Interviewer: The target is a DUF1659 domain-containing protein from Synergistales, with the sequence: MASYIPVQSRLNIRVQVGTDAEGKPVLANLNIRDIDPAATAEAIASVTQAIGSLLAYPVVDTYKIDTDELDTAA

The starting antibody Fv, numbered sequentially along each chain, is: VH: QVQLVQSGAEVKKPGASVKVSCKASGYTLILAYTHWVRQAPGQGLEWMGETLAFLGTTTYNEKFKGKATMTRDTSTSTAYMELSSLRSEDTAVYYCTIEALTDDYLLYWGQGTLVTVSS VL: DIVMTQTPLSLSVTPGQPASISCRSSQSLLDSDGYNLLEWYLQKPGQSPKLLIYKASRRESGVPDRFSGSGSGTGFTLKISRVEAEDVGVYYCFQLLYLPLTFGGGTKLEIK

Designer: All structures and changes in binding here are computed predictions, not laboratory measurements.

Interviewer: What does VL Y98→F, in CDR-L3, do?

Designer: Computed binding stays about the same. The tyrosine only grazes target Q8 and T67, while phenylalanine, the same ring without its hydroxyl, rests against Q8. The hydroxyl appears to add little, and the starting design remains the incumbent.

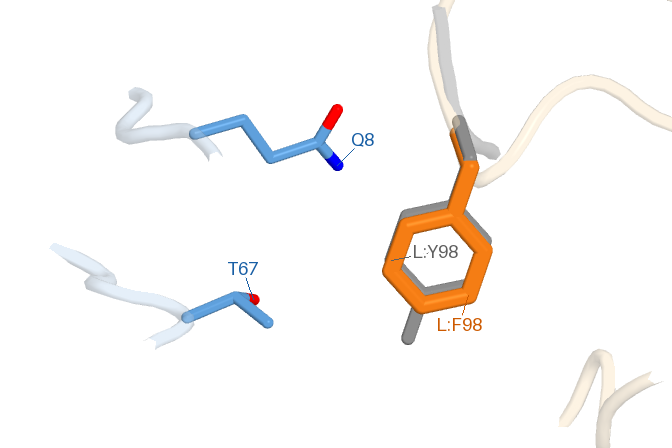
VL Y98→F beside target Q8 and T67, with the old side chain gray, the new one orange and target residues blue. Dashes in these pictures mark polar contacts in a single prediction; the description keeps to bonds found in a majority of the models.

Interviewer: And VH L52→F, in CDR-H2?

Designer: Predicted affinity is essentially unchanged, so leucine stays. Both side chains lie against target I32, and VH T102 gains a contact with target L55. Either an aliphatic or an aromatic group seems able to cover this hydrophobic spot.

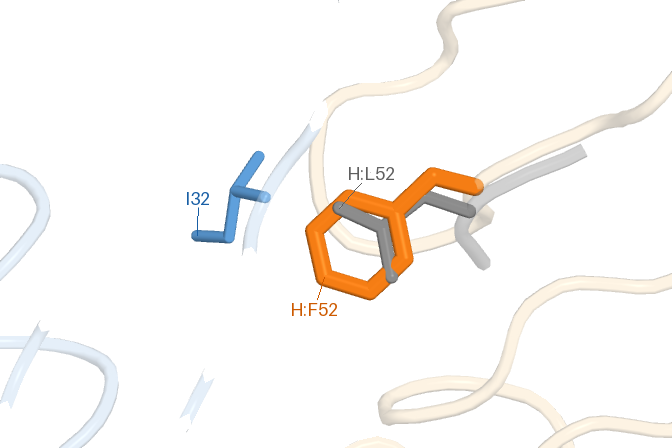
VH L52→F next to target I32.

Interviewer: What about VL L96→H, in CDR-L3?

Designer: It is predicted to improve binding, and this design becomes the incumbent. The local contacts don't explain why, since histidine, like leucine, only brushes target R33. Elsewhere, VH L55 now meets target V47, VH T102 meets target L55, and VL D31 forms a salt bridge with target R10. The replacement may act indirectly, by altering how the loops sit on the target.

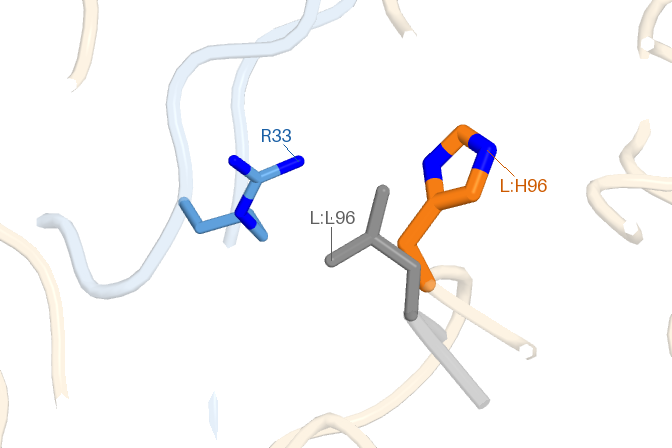
VL L96→H near target R33.

Interviewer: How does VH I30→L, in CDR-H1, compare with that incumbent?

Designer: The modelled interface is about as good as before, and the replacement is not kept. Isoleucine has no lasting contact with the target, and leucine just reaches target L54 on a helix, probably burying too little surface to matter.

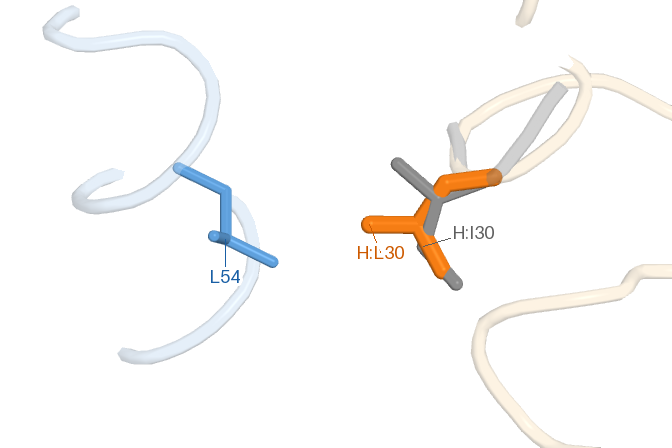
VH I30→L near target L54.

Interviewer: What happens with VH L101→S, in CDR-H3?

Designer: Computed binding goes down sharply, so leucine stays. In the incumbent it sits against target L30, on a strand. The serine design cannot be placed on the target with confidence, so its contacts are unknown. A plausible reading is that a small polar side chain cannot supply an important hydrophobic contact.

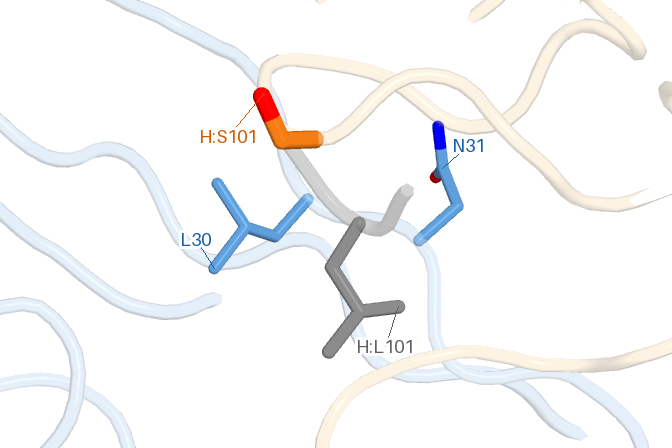
VH L101→S laid onto the incumbent's pose, with target L30 and N31.

Interviewer: And VL S32→I, in CDR-L1?

Designer: Predicted affinity is higher, making this the new incumbent. Serine only skims target I65, whereas isoleucine nestles against target N12, Y63 and I65. A larger nonpolar side chain probably suits the aromatic and aliphatic surface there. VL D31 also gains a hydrogen bond to target N12, while VH L55 loses touch with target V47.

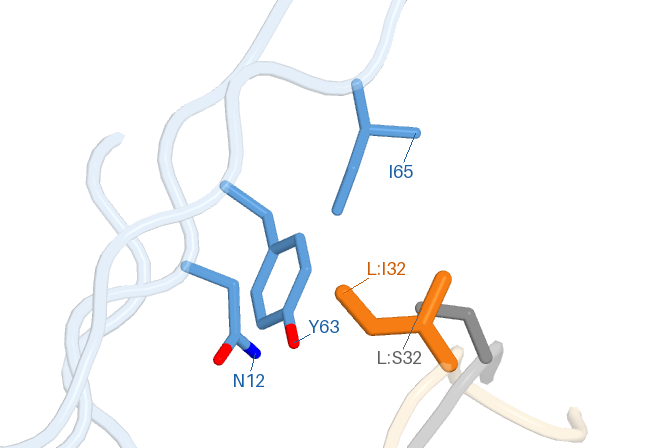
VL S32→I with target N12, Y63 and I65.

Interviewer: What does VL D31→S do, next door?

Designer: Computed binding holds level, and aspartate is retained. It makes a salt bridge with target R10 and a hydrogen bond to target N12, while serine merely grazes N12. Other changes may compensate: VL D33 shifts its hydrogen bond from target N29 to N12 while resting against N29, and VH L55 regains target V47. The salt bridge looks dispensable.

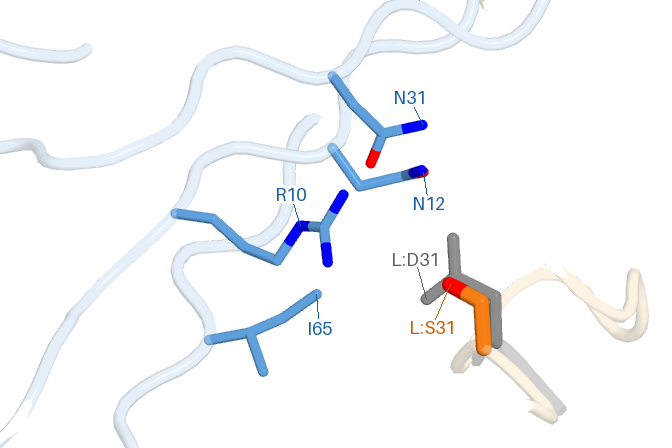
VL D31→S among target R10, N12, N31 and I65.

Interviewer: How does VH E50→Q, in CDR-H2, fare?

Designer: There is no real change in predicted affinity, so the incumbent stands. Glutamate's salt bridge with target R33 becomes a hydrogen bond from the similarly sized glutamine. A neutral polar partner seems sufficient, perhaps because VH E99 also offers that arginine a negative charge.

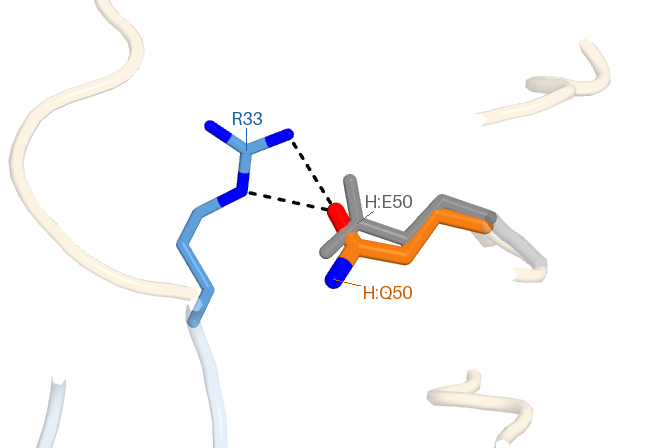
VH E50→Q beside target R33.

Interviewer: Back in CDR-H1, what about VH I30→T?

Designer: The modelled interface neither improves nor deteriorates, and isoleucine stays. Neither residue holds a contact with the target. VH L55 picks up target V47 and VH T102 picks up target L30, without evident benefit. Since leucine is neutral too, this position appears peripheral.

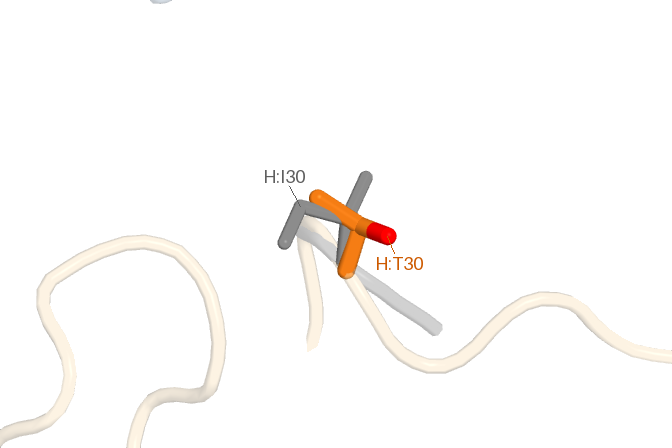
VH I30→T, with no target residue close enough to be drawn.

Interviewer: And VH Y33→W, in the same loop?

Designer: That is predicted to impair binding severely, and it is dropped. Tyrosine hydrogen-bonds to the backbone of target N31 and R33 and leans on R33. Tryptophan lies against target N31, I32 and R33 but makes neither bond. Added packing elsewhere, on target V47, L30 and N29, does not rescue it. The likely lesson is that a well-placed hydroxyl matters more here than a larger ring.

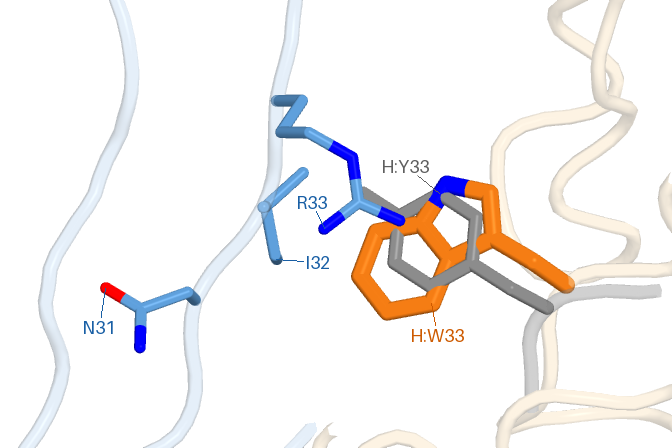
VH Y33→W with target N31, I32 and R33.

Interviewer: What comes of VL L99→H, in CDR-L3?

Designer: Predicted affinity is far lower, so leucine remains. It lies against target R33 and D34 and makes a backbone hydrogen bond to target Q8; histidine keeps only the R33 contact. VH D104 also loses its hydrogen bond to target N31, and VL D31 its links to target R10 and N12. The flat, polar ring may fit poorly enough to disturb neighboring loops.

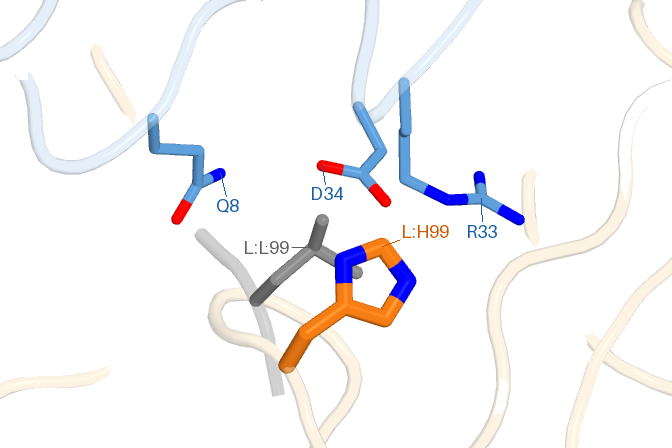
VL L99→H with target Q8, R33 and D34.

Interviewer: Returning to CDR-L1, what does VL I32→D do?

Designer: The modelled interface deteriorates, and isoleucine is kept. Aspartate still touches target I65 and gains a salt bridge with target R10, but gives up the packing against target N12 and Y63. Meanwhile VL D31 loses its own bonds to R10 and N12, although VL D33 gains one to N12. The design seems to sacrifice nonpolar coverage merely to move a salt bridge.

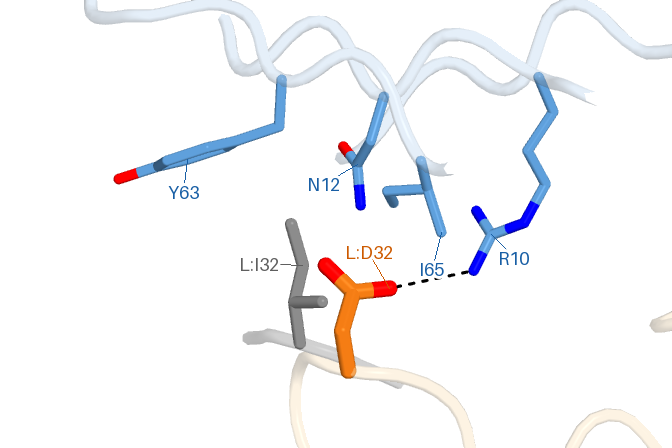
VL I32→D among target R10, N12, Y63 and I65.

Interviewer: How about VL L99→I?

Designer: Computed binding is much the same, leaving the incumbent in place. Isoleucine preserves the backbone hydrogen bond to target Q8 and the contact with target R33, though not with D34, and VH L55 gains target V47. Set beside histidine, this suggests that an aliphatic side chain compatible with the Q8 bond matters more than touching D34.

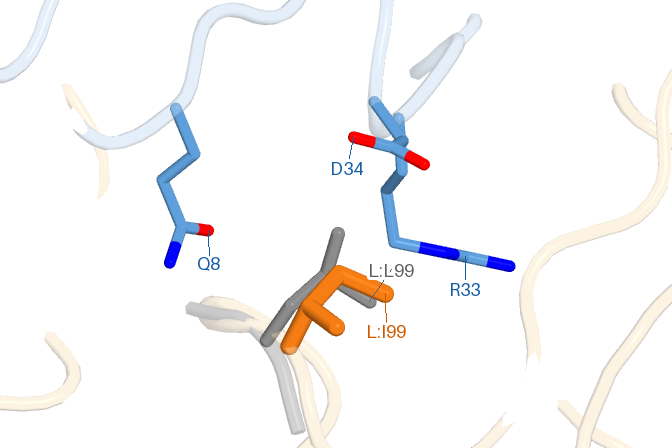
VL L99→I beside target Q8, R33 and D34.

Interviewer: And VL I32→L?

Designer: Predicted affinity hardly moves, so isoleucine stays. Leucine covers the same target residues, N12, Y63 and I65, which suggests that nonpolar bulk counts for more than the exact branching. VL D33 gains packing and a salt bridge with target R14, with no apparent advantage.

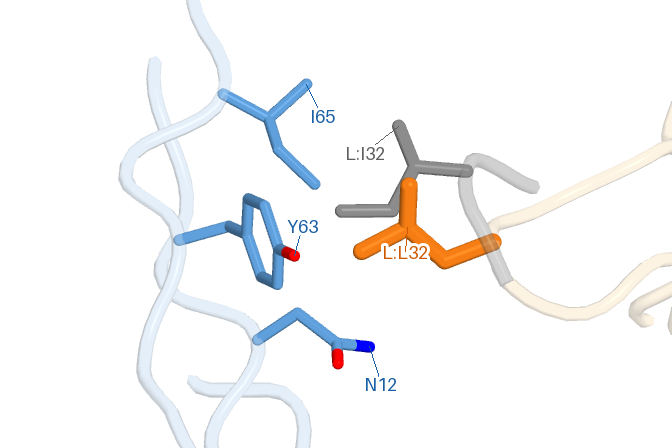
VL I32→L with target N12, Y63 and I65.

Interviewer: What is the effect of VH T59→S, in CDR-H2?

Designer: It is predicted to leave binding about as it is, and is not carried forward. Both residues hydrogen-bond to target D34 and rest against it. Serine retains the hydroxyl, so threonine's extra methyl group appears unnecessary.

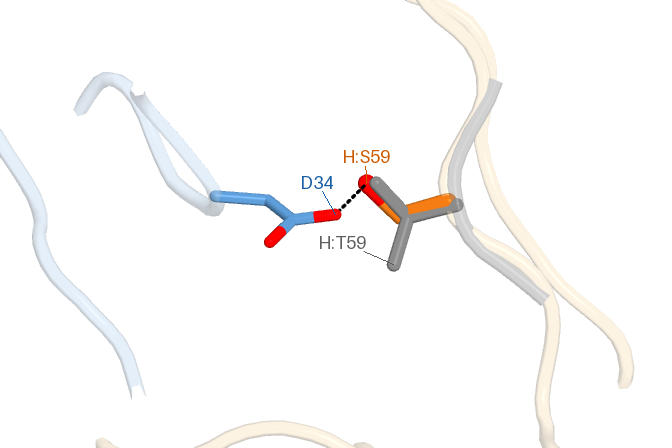
VH T59→S next to target D34.

Interviewer: What about VL D33→N, in CDR-L1?

Designer: Computed binding goes up, and this design takes over as incumbent. Aspartate hydrogen-bonds to target N29; asparagine bonds to target N12, R14 and N29 and also lies against R14. Its amide can both donate and accept hydrogen bonds, which probably suits this polar stretch of strands. VH D104 and VL D31 also gain hydrogen bonds to N29, and VH L55 meets target V47. In exchange, VL D31 loses its salt bridge with target R10, and VL I32 its contact with target I65.

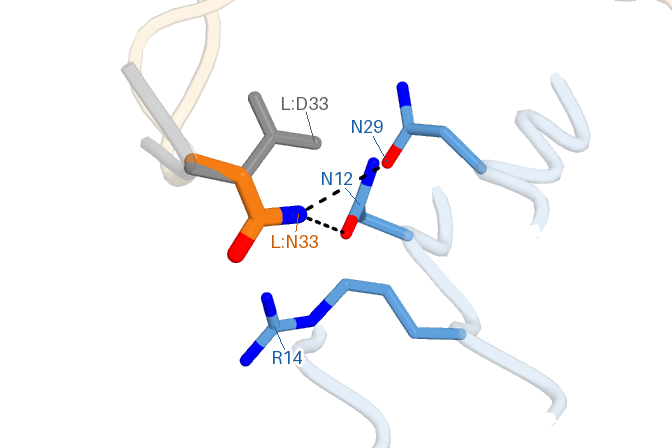
VL D33→N with target N12, R14 and N29.

Interviewer: Which design comes out best overall?

Designer: The one carrying VL S32→I + VL D33→N + VL L96→H. Its predicted affinity is far higher than the starting design's, and its interface is modelled with confidence. Its sequence is: VH: QVQLVQSGAEVKKPGASVKVSCKASGYTLILAYTHWVRQAPGQGLEWMGETLAFLGTTTYNEKFKGKATMTRDTSTSTAYMELSSLRSEDTAVYYCTIEALTDDYLLYWGQGTLVTVSS VL: DIVMTQTPLSLSVTPGQPASISCRSSQSLLDINGYNLLEWYLQKPGQSPKLLIYKASRRESGVPDRFSGSGSGTGFTLKISRVEAEDVGVYYCFQHLYLPLTFGGGTKLEIK

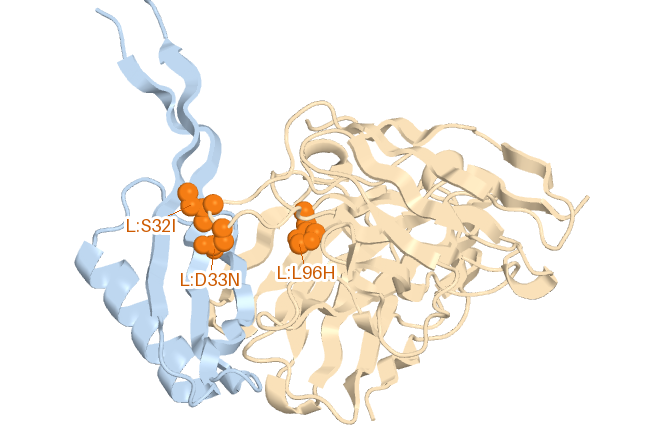
The whole final complex, with the target pale blue, the binder pale orange and the side chains that differ from the start as orange spheres.

Interviewer: So what does this target want from a binder?

Designer: The predictions favor surrounding target R33 with a tyrosine at VH 33 that bonds to its backbone, leucine or isoleucine at VL 99, and polar partners such as VH E99 and glutamate or glutamine at VH 50. Histidine is preferred to leucine at nearby VL 96, for unclear reasons.

Along the target's strands, they favor leucine at VH 101 against target L30, a bulky aliphatic residue at VL 32 against target Y63, and asparagine at VL 33 among target N12, R14 and N29. VH L31, F54 and L55 cover the target's nonpolar helical surface, though no replacement tests them.

They disfavor serine at VH 101, tryptophan at VH 33, histidine at VL 99 and aspartate at VL 32. An extra salt bridge or a larger ring brings no reliable predicted gain, so it is best not to trade hydrophobic packing or backbone hydrogen bonds for either.